Student: A tryptophan sits in a loop at this site, beside a helix bearing two arginines and a leucine. The target is an alpha/beta hydrolase fold domain-containing protein from Actinomycetes.

Target sequence: MAGERAEVRPVLQALSYPMLDDRTAERTDIDPRRLRMWSQRHNRLGWRAYLGPVANGPVPPLAAPARYVDLSAAPSAWIGVGTNDLFYDENIAYADRLRQAGVPCTLHEVRGGYHGFELIEHRAPVSRAFSRARMTALDEALNGKGRTAG

Starting 92-residue minibinder: QSLERRENIAELIFKLFAFQPQVLYADDDDRSDEYEEFKEAADSLFSLDYSDDEAELVKEAKELLRDEYKQFRSLNGDDDDDDDFDRLFRRR

The predicted pose of the binder on its target:
Amino acid sequence: MAGERAEVRPVLQALSYPMLDDRTAERTDIDPRRLRMWSQRHNRLGWRAYLGPVANGPVPPLAAPARYVDLSAAPSAWIGVGTNDLFYDENIAYADRLRQAGVPCTLHEVRGGYHGFELIEHRAPVSRAFSRARMTALDEALNGKGRTAG
Amino acid sequence: QSLERRENIAELIFKLFAFQPQVLYADDDDRSDEYEEFKEAADSLFSLDYSDDEAELVKEAKELLRDEYKQFRSLNGDDDDDDDFDRLFRRR
């Protein structure tokens, strides 16, 4: 019964400041002094490493999730991002697209948060709150599925 | 073989940048595990033979890591010493 083996489907995408859109690397309007940890130099390097040869031509949607045309089949999402993160604008845009496609998306914004802030300042109250929000989203997604099973 | 190698290069580069803040900016009592992860990734990345395109990518990664290391040293009042940075990547 080849068709009975179901693919594993995530109940929730829990994404912390995800790198989704290769076109962010081409922006020149982001003030580098607001950024820590992940700058445009890091971002350009990261996309070149990830994309390899296709970086010089049309980028296929599978390589950059923000390029997907139809998001309606995507799993529900939790997205956490700080306002001083290089990916802030693209994360907001992706969350909006998910919602417009009928996909539930919780967006956790942290004022002043930079890329990786909760790992660096892990004892700060704002960092603990970020980590708890992510775990709460995951717990709620799993409990909803577990309640139907049991 | 070479497809597996390209995926490994990208993963190692991301690991270096993900753990460098823990090595450079964290308190001393928070550094031991992240330092070992950083060191392992650096050893792996900089010990491989690469194609010309891959070698340029790896060189740029090292230059960016060095620039951040120098910035950290300057902010802490330490003398800029390229030997200290190079020890993170040397085997001796």

What meets that tryptophan?

Tutor: Target W38 meets F14 and F17 of binder helix 1, while binder helix 3 lies along target R41, L45 and R48. Every structure and outcome here is computed, and none has been measured experimentally.

Student: Take binder mutations A18E+D53Y+E63Q+S74N, in helices 1 and 3. None of the old residues steadily touches the target. What happens to the interaction?

Tutor: It is predicted to tighten, making this variant the incumbent, the design that further mutations build on. Y53 hydrogen-bonds to the backbone of target R48 and G52 and rests against G52. Q63 only grazes target R41, and E18 and N74 make no lasting contact, so tyrosine's reach is the likeliest explanation, though it isn't isolated.

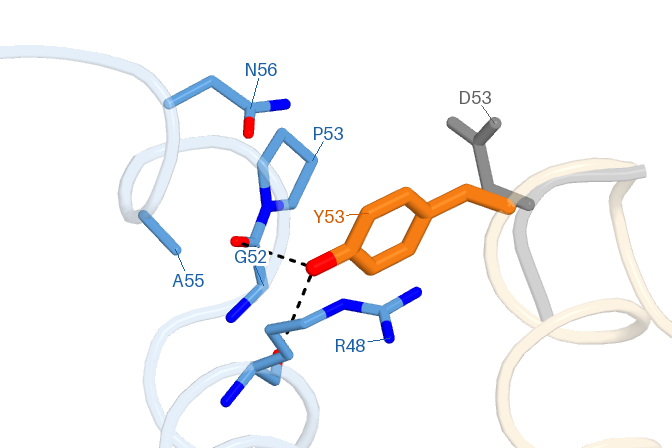
Binder D53Y near target R48, G52 and P53, with the old side chain gray, the new one orange and target residues blue. Only one of the repeated predictions is pictured each time, with dashes for its possible hydrogen bonds; the discussion ignores those that don't recur across predictions.

Student: Binder F17 lies against target W38, H42 and L45, and binder L64 against target R41 and H42. Is F17D+L64Q worth synthesizing for tighter binding?

Tutor: No, predicted binding is far worse, with no reliable placement of the binder. Polar side chains probably cannot replace the hydrophobic packing these two supply.

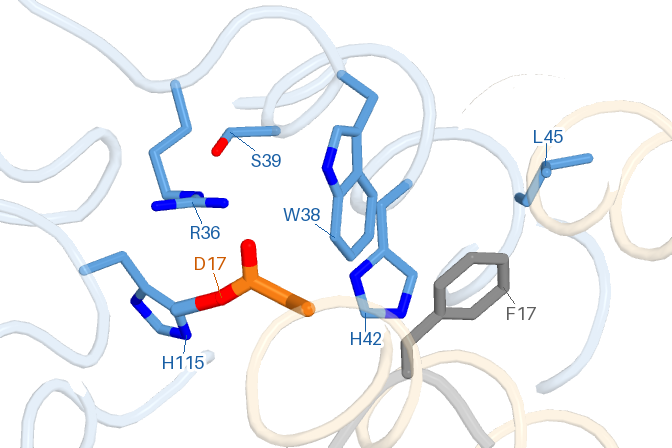
Binder F17D beside target W38, H42 and L45.

Student: Binder Q22 touches target L119, and binder E60 forms a salt bridge with target R48. Would you expect Q22N+E60H to destabilise the complex?

Tutor: Yes, severely, and no trustworthy pose is predicted. Mostly neutral histidine is probably a poor partner for arginine, though shortening Q22 may also matter.

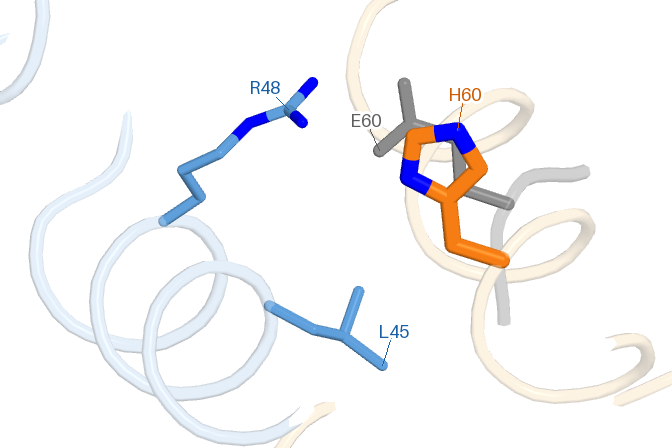
Binder E60H with target L45 and R48.

Student: Binder I13 meets target L45, and binder L64 meets target R41 and H42. With I13V+L64E, would binding get stronger?

Tutor: No, it is expected to weaken greatly, leaving the docking uncertain. Glutamate near arginine sounds attractive, but position 64 may need to cover the nonpolar stem of target R41. The smaller valine could lose packing too.

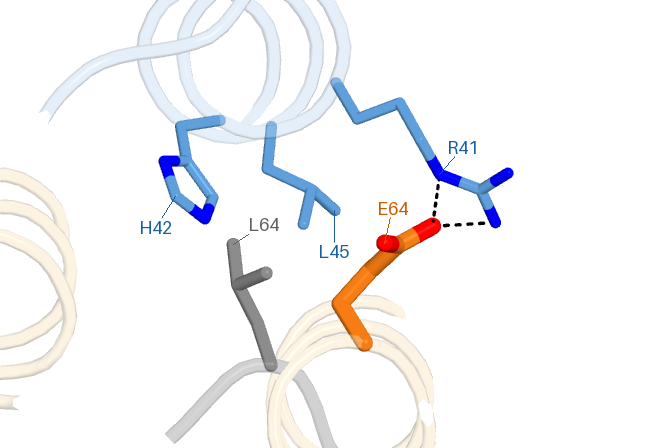
Binder L64E among target R41, H42 and L45.

Student: Binder Y25 contacts target M37 and I120, while binder D67 pairs with target R41. What does Y25D+D67N do to the interaction?

Tutor: It loosens the modelled interaction. Neither new residue keeps a steady contact, presumably because one lacks the ring and the other the charge. Binder R6 and E7 gain contacts around target Y50 and L51, without making up the loss.

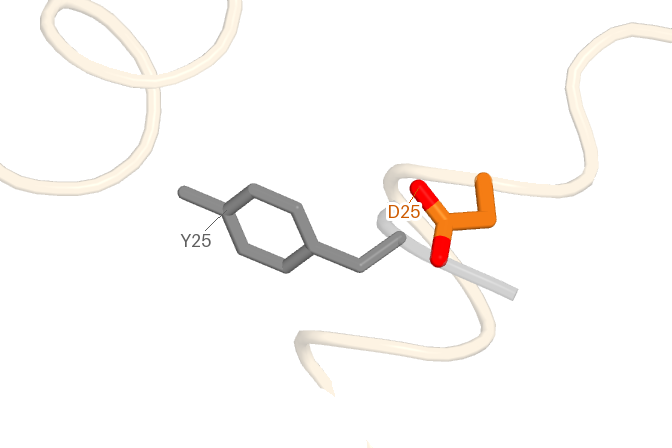
Binder Y25D, with the old binder laid onto the new pose and no target residue close enough to draw.

Student: In helix 3, Y53 bonds to the target backbone, E56 and Q63 graze target R48 and R41 respectively, and E68 hydrogen-bonds to target H42. Is Y53F+E56S+Q63M+E68Q worth making?

Tutor: Probably not; predicted binding looks about the same, so the incumbent stays. F53 loses the hydrogen bonds but lies against target G52 and P53. S56 bonds to target R48, Q68 bonds to the backbone of target M37, and M63 remains marginal. Gains and losses may cancel.

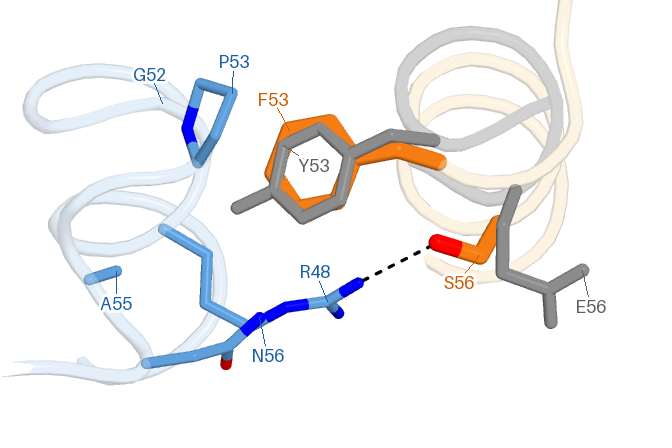
Binder Y53F+E56S near target R48, G52 and P53.

Student: Binder F14 nestles among target M19, W38, G46 and Y50. Binder F17, P21 and E68 touch target W38, M37 and H42 respectively. Would F14I+F17W+P21W+E68H destabilise the complex?

Tutor: Yes, the predicted loss is large, with no dependable arrangement. Removing one ring while introducing two bulky tryptophans may spoil the fit of helix 1, but no single mutation can be blamed.

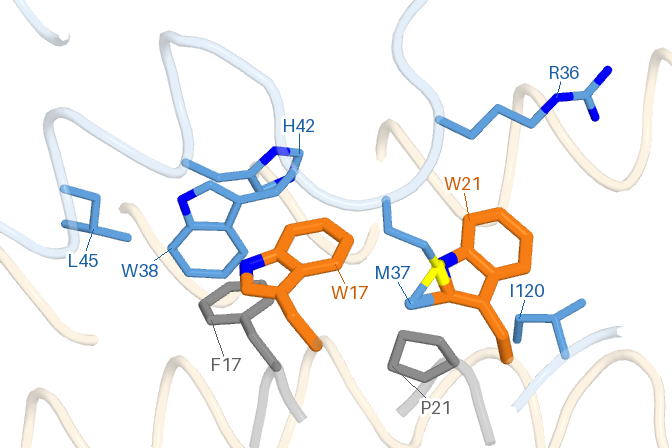
Binder F17W+P21W with target M37, W38, H42 and L45.

Student: Besides F14 at target W38, binder L57 covers target R48 and A49. Binder R31 skims target L119 and H122, and binder Q63 skims target R41. Would F14Y+R31N+L57F+Q63L strengthen binding?

Tutor: No, computed binding weakens sharply, and the new contacts cannot be read reliably. Perhaps the added hydroxyl at 14 or the ring at 57 crowds the target helix.

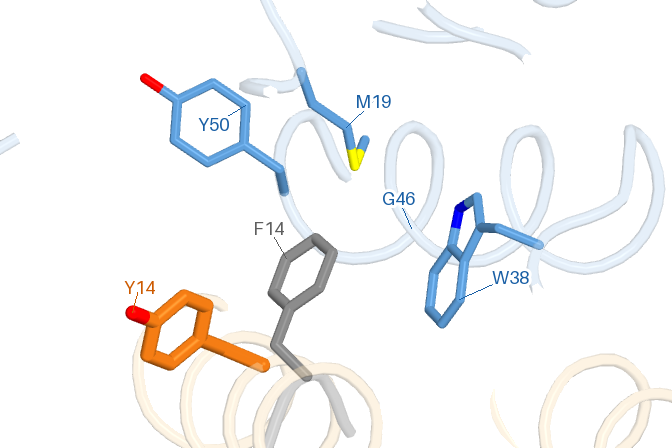
Binder F14Y among target M19, W38, G46 and Y50.

Student: What does F17W+E60Y do, changing the ring against target W38, H42 and L45 and the salt bridge to target R48?

Tutor: It greatly loosens the predicted interaction, leaving no convincing pose. Tryptophan may be too large, and tyrosine cannot supply the negative charge; either could be responsible.

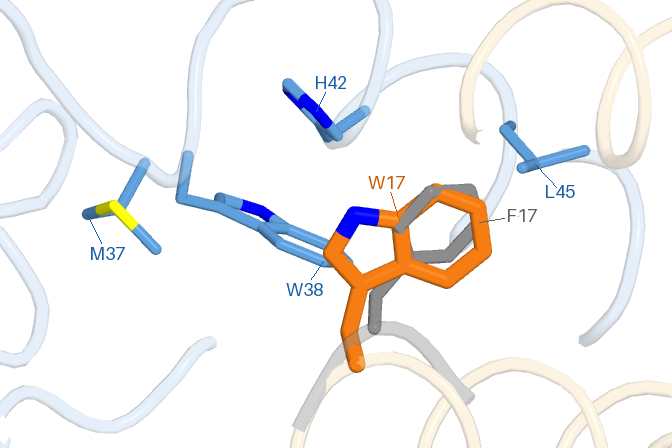
Binder F17W beside target M37, W38, H42 and L45.

Student: In the binder's loop, D27 brushes target R123, and R31 brushes target L119 and H122. Binder E60 and E68 engage target R48 and H42. Is D27E+R31E+E60Y+E68Y worth synthesizing?

Tutor: No, it is expected to bind far worse, and its placement is uncertain. Again a large loss accompanies replacing E60, which suggests that the acid matters without proving it.

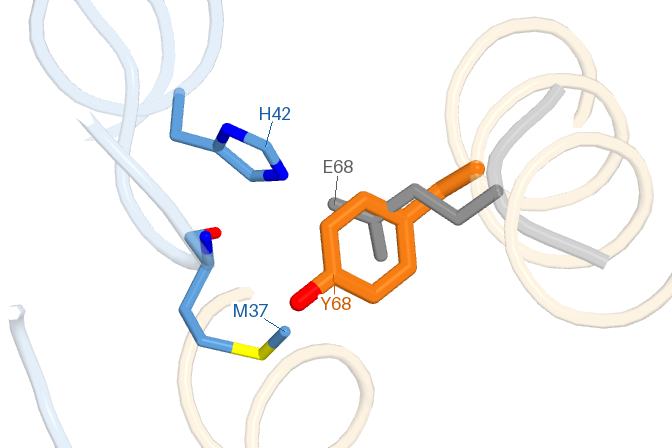
Binder E68Y near target M37 and H42, with the variant laid onto the earlier design's pose.

Student: Binder P21 rests on target M37, and binder A61 hardly reaches target L45. Would P21S+A61N destabilise the complex?

Tutor: Yes, the modelled complex is much less stable and lacks a reliable geometry. Both mutations put polar groups beside hydrophobic target side chains, where they probably shed water without finding hydrogen-bond partners.

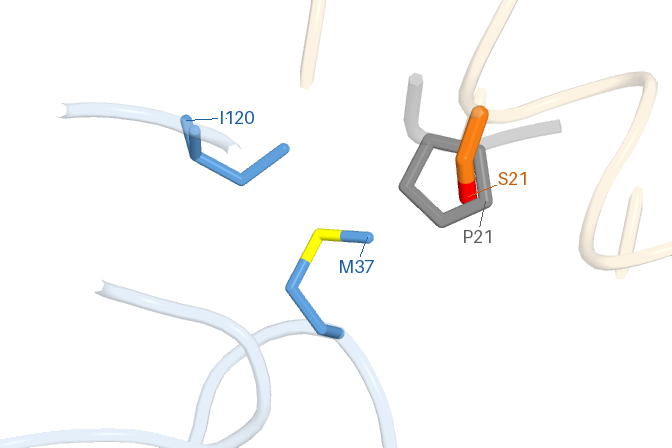
Binder P21S with target M37 and I120.

Student: Binder A10 touches target A49, alongside binder F14 at target W38, binder P21 at target M37 and binder Y53 at target G52. With A10D+F14L+P21A+Y53M, would binding get stronger?

Tutor: No, it is predicted to weaken. D10 and A21 keep their partners, but L14 retains only target W38, losing M19, G46 and Y50. M53 touches target P53 without the backbone hydrogen bonds. Losing the two aromatics plausibly explains the decline.

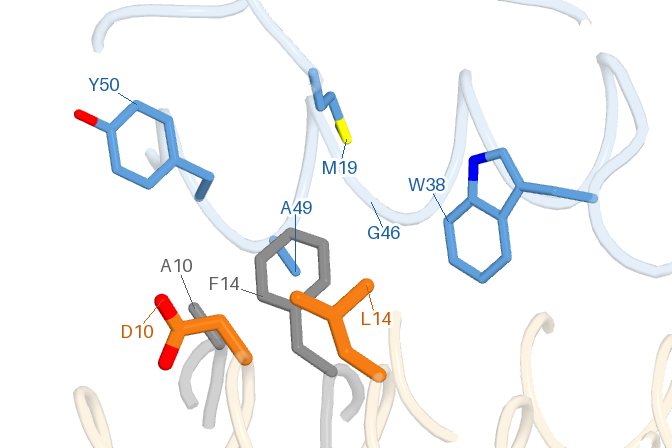
Binder F14L+A10D with target M19, W38, G46, A49 and Y50.

Student: What does P21Y+D27P do to the interaction? P21 leans on target M37, and D27 only skirts target R123.

Tutor: It tightens the predicted interaction, and this variant becomes the incumbent. Y21 hydrogen-bonds to target R36 and lies against target R36, M37 and I120, while P27 just grazes that isoleucine. A ring with a polar tip seems to suit this mixed surface. Binder R6 also gains bonds to the backbone of target Y50 and L51, so the credit may be shared.

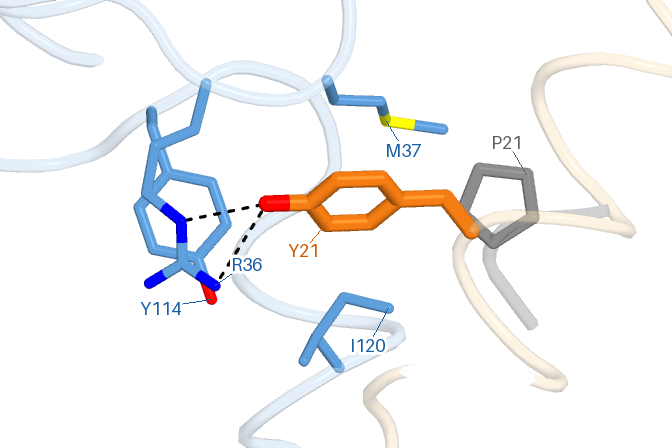
Binder P21Y among target R36, M37, Y114 and I120.

Student: In helix 3, A61 scarcely meets target L45, while L64 contacts target R41, H42 and L45. Is A61L+L64I worth making?

Tutor: Yes, likely so: predicted binding improves, and both mutations join the incumbent. L61 now presses against target L45, and I64 keeps target R41 and L45, although binder R6 loses its bond to target L51. Leucine probably fills space that alanine leaves empty, but the two mutations aren't separated.

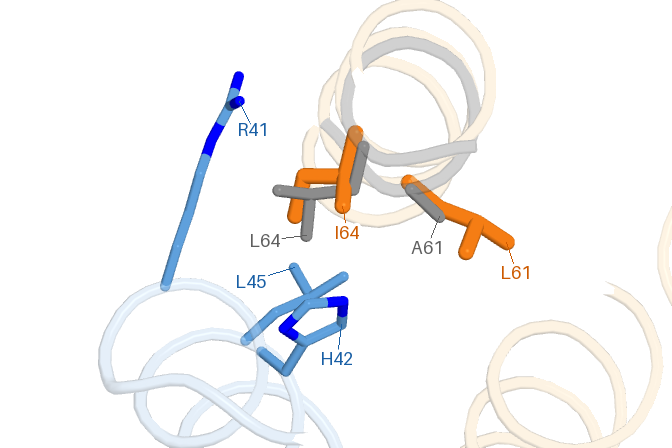
Binder L64I+A61L beside target R41, H42 and L45.

Student: Binder F17 still meets target W38, H42 and L45, and binder Y53 meets target R48, G52 and P53. Would F17Y+Y53M destabilise the complex?

Tutor: Yes, heavily, with no credible pose predicted. The earlier variant containing Y53M still docks, so suspicion falls on burying a hydroxyl at 17, though the backgrounds differ.

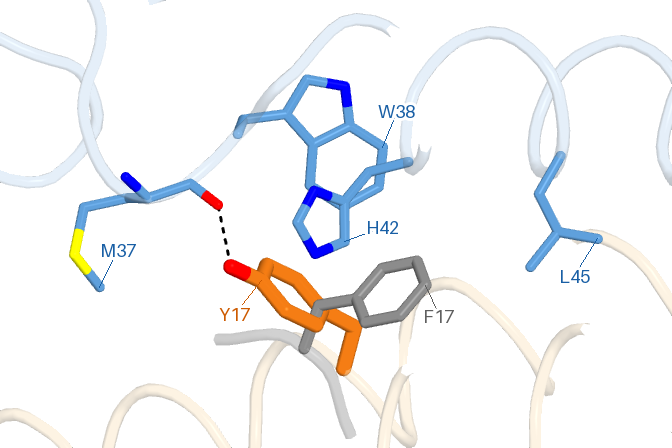
Binder F17Y near target M37, W38, H42 and L45.

Student: Binder D29 hydrogen-bonds to target H122 and pairs with target R123. Binder F14, Y53 and D67 still engage target W38, G52 and R41 respectively. Would F14D+D29T+Y53L+D67E strengthen binding?

Tutor: No, expected binding is far weaker, and the docking is unresolved. A charge in F14's hydrophobic niche is probably costly, as may be losing the loop's salt bridge and Y53's hydroxyl.

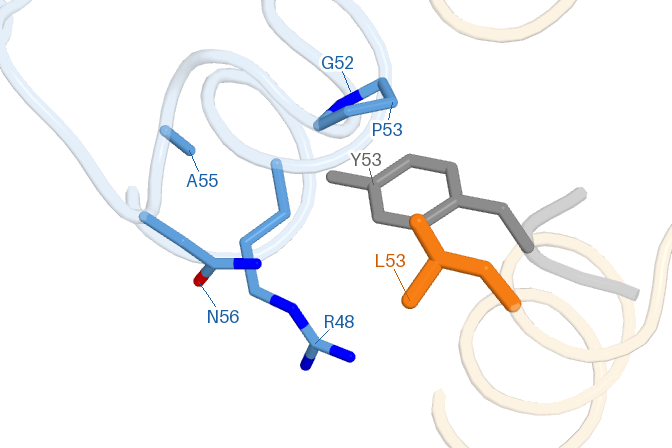
Binder Y53L with target R48, G52 and P53.

Student: What does F17L+D30I do? F17 contacts target W38, H42 and L45, while D30, in the binder's loop, has no steady partner.

Tutor: It loosens the computed interaction. L17 keeps target W38 and H42 but loses L45, and I30 stays unengaged. Nearby contacts shift too: binder I13 gains target L45, for example, while binder E18 and Q22 lose target L119. Leucine seems to cover only part of what phenylalanine spans.

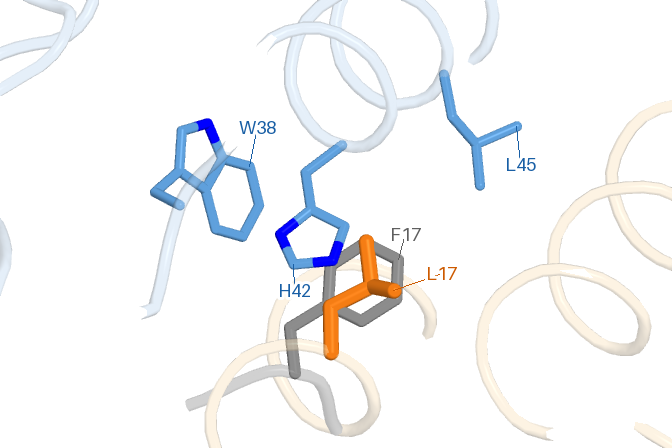
Binder F17L beside target W38, H42 and L45.

Student: Which design comes out best overall?

Tutor: The incumbent carrying A18E+P21Y+D27P+D53Y+A61L+E63Q+L64I+S74N, which is predicted to bind far better than the start.

Its sequence: QSLERRENIAELIFKLFEFQYQVLYAPDDDRSDEYEEFKEAADSLFSLDYSDYEAELVKELKQILRDEYKQFRNLNGDDDDDDDFDRLFRRR

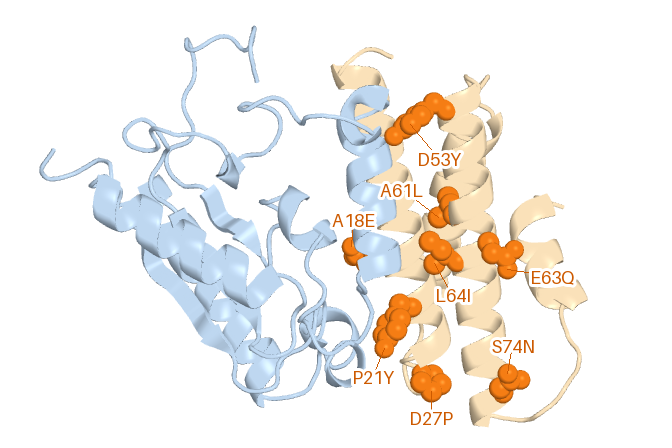
The whole final complex, with the target pale blue, the binder pale orange and side chains that differ from the start as orange spheres.

Student: So what does this target want from a binder?

Tutor: The predictions favor a closely fitted hydrophobic centre: phenylalanines at binder positions 14 and 17 around target W38, and aliphatic side chains at 57, 61 and 64 around target L45. At the edges they favor tyrosines at 21 and 53, which both pack and hydrogen-bond, although a variant with F53 holds level. Acids at binder positions 29, 60 and 67 complement the target's arginines. In the final design D29 pairs with target R123, and both E60 and D67 with target R41.

The predictions argue against resizing the central phenylalanines or adding hydroxyls to them, putting polar residues at 61 or 64, and removing those acids. Since every variant combines mutations, each of these preferences remains an inference.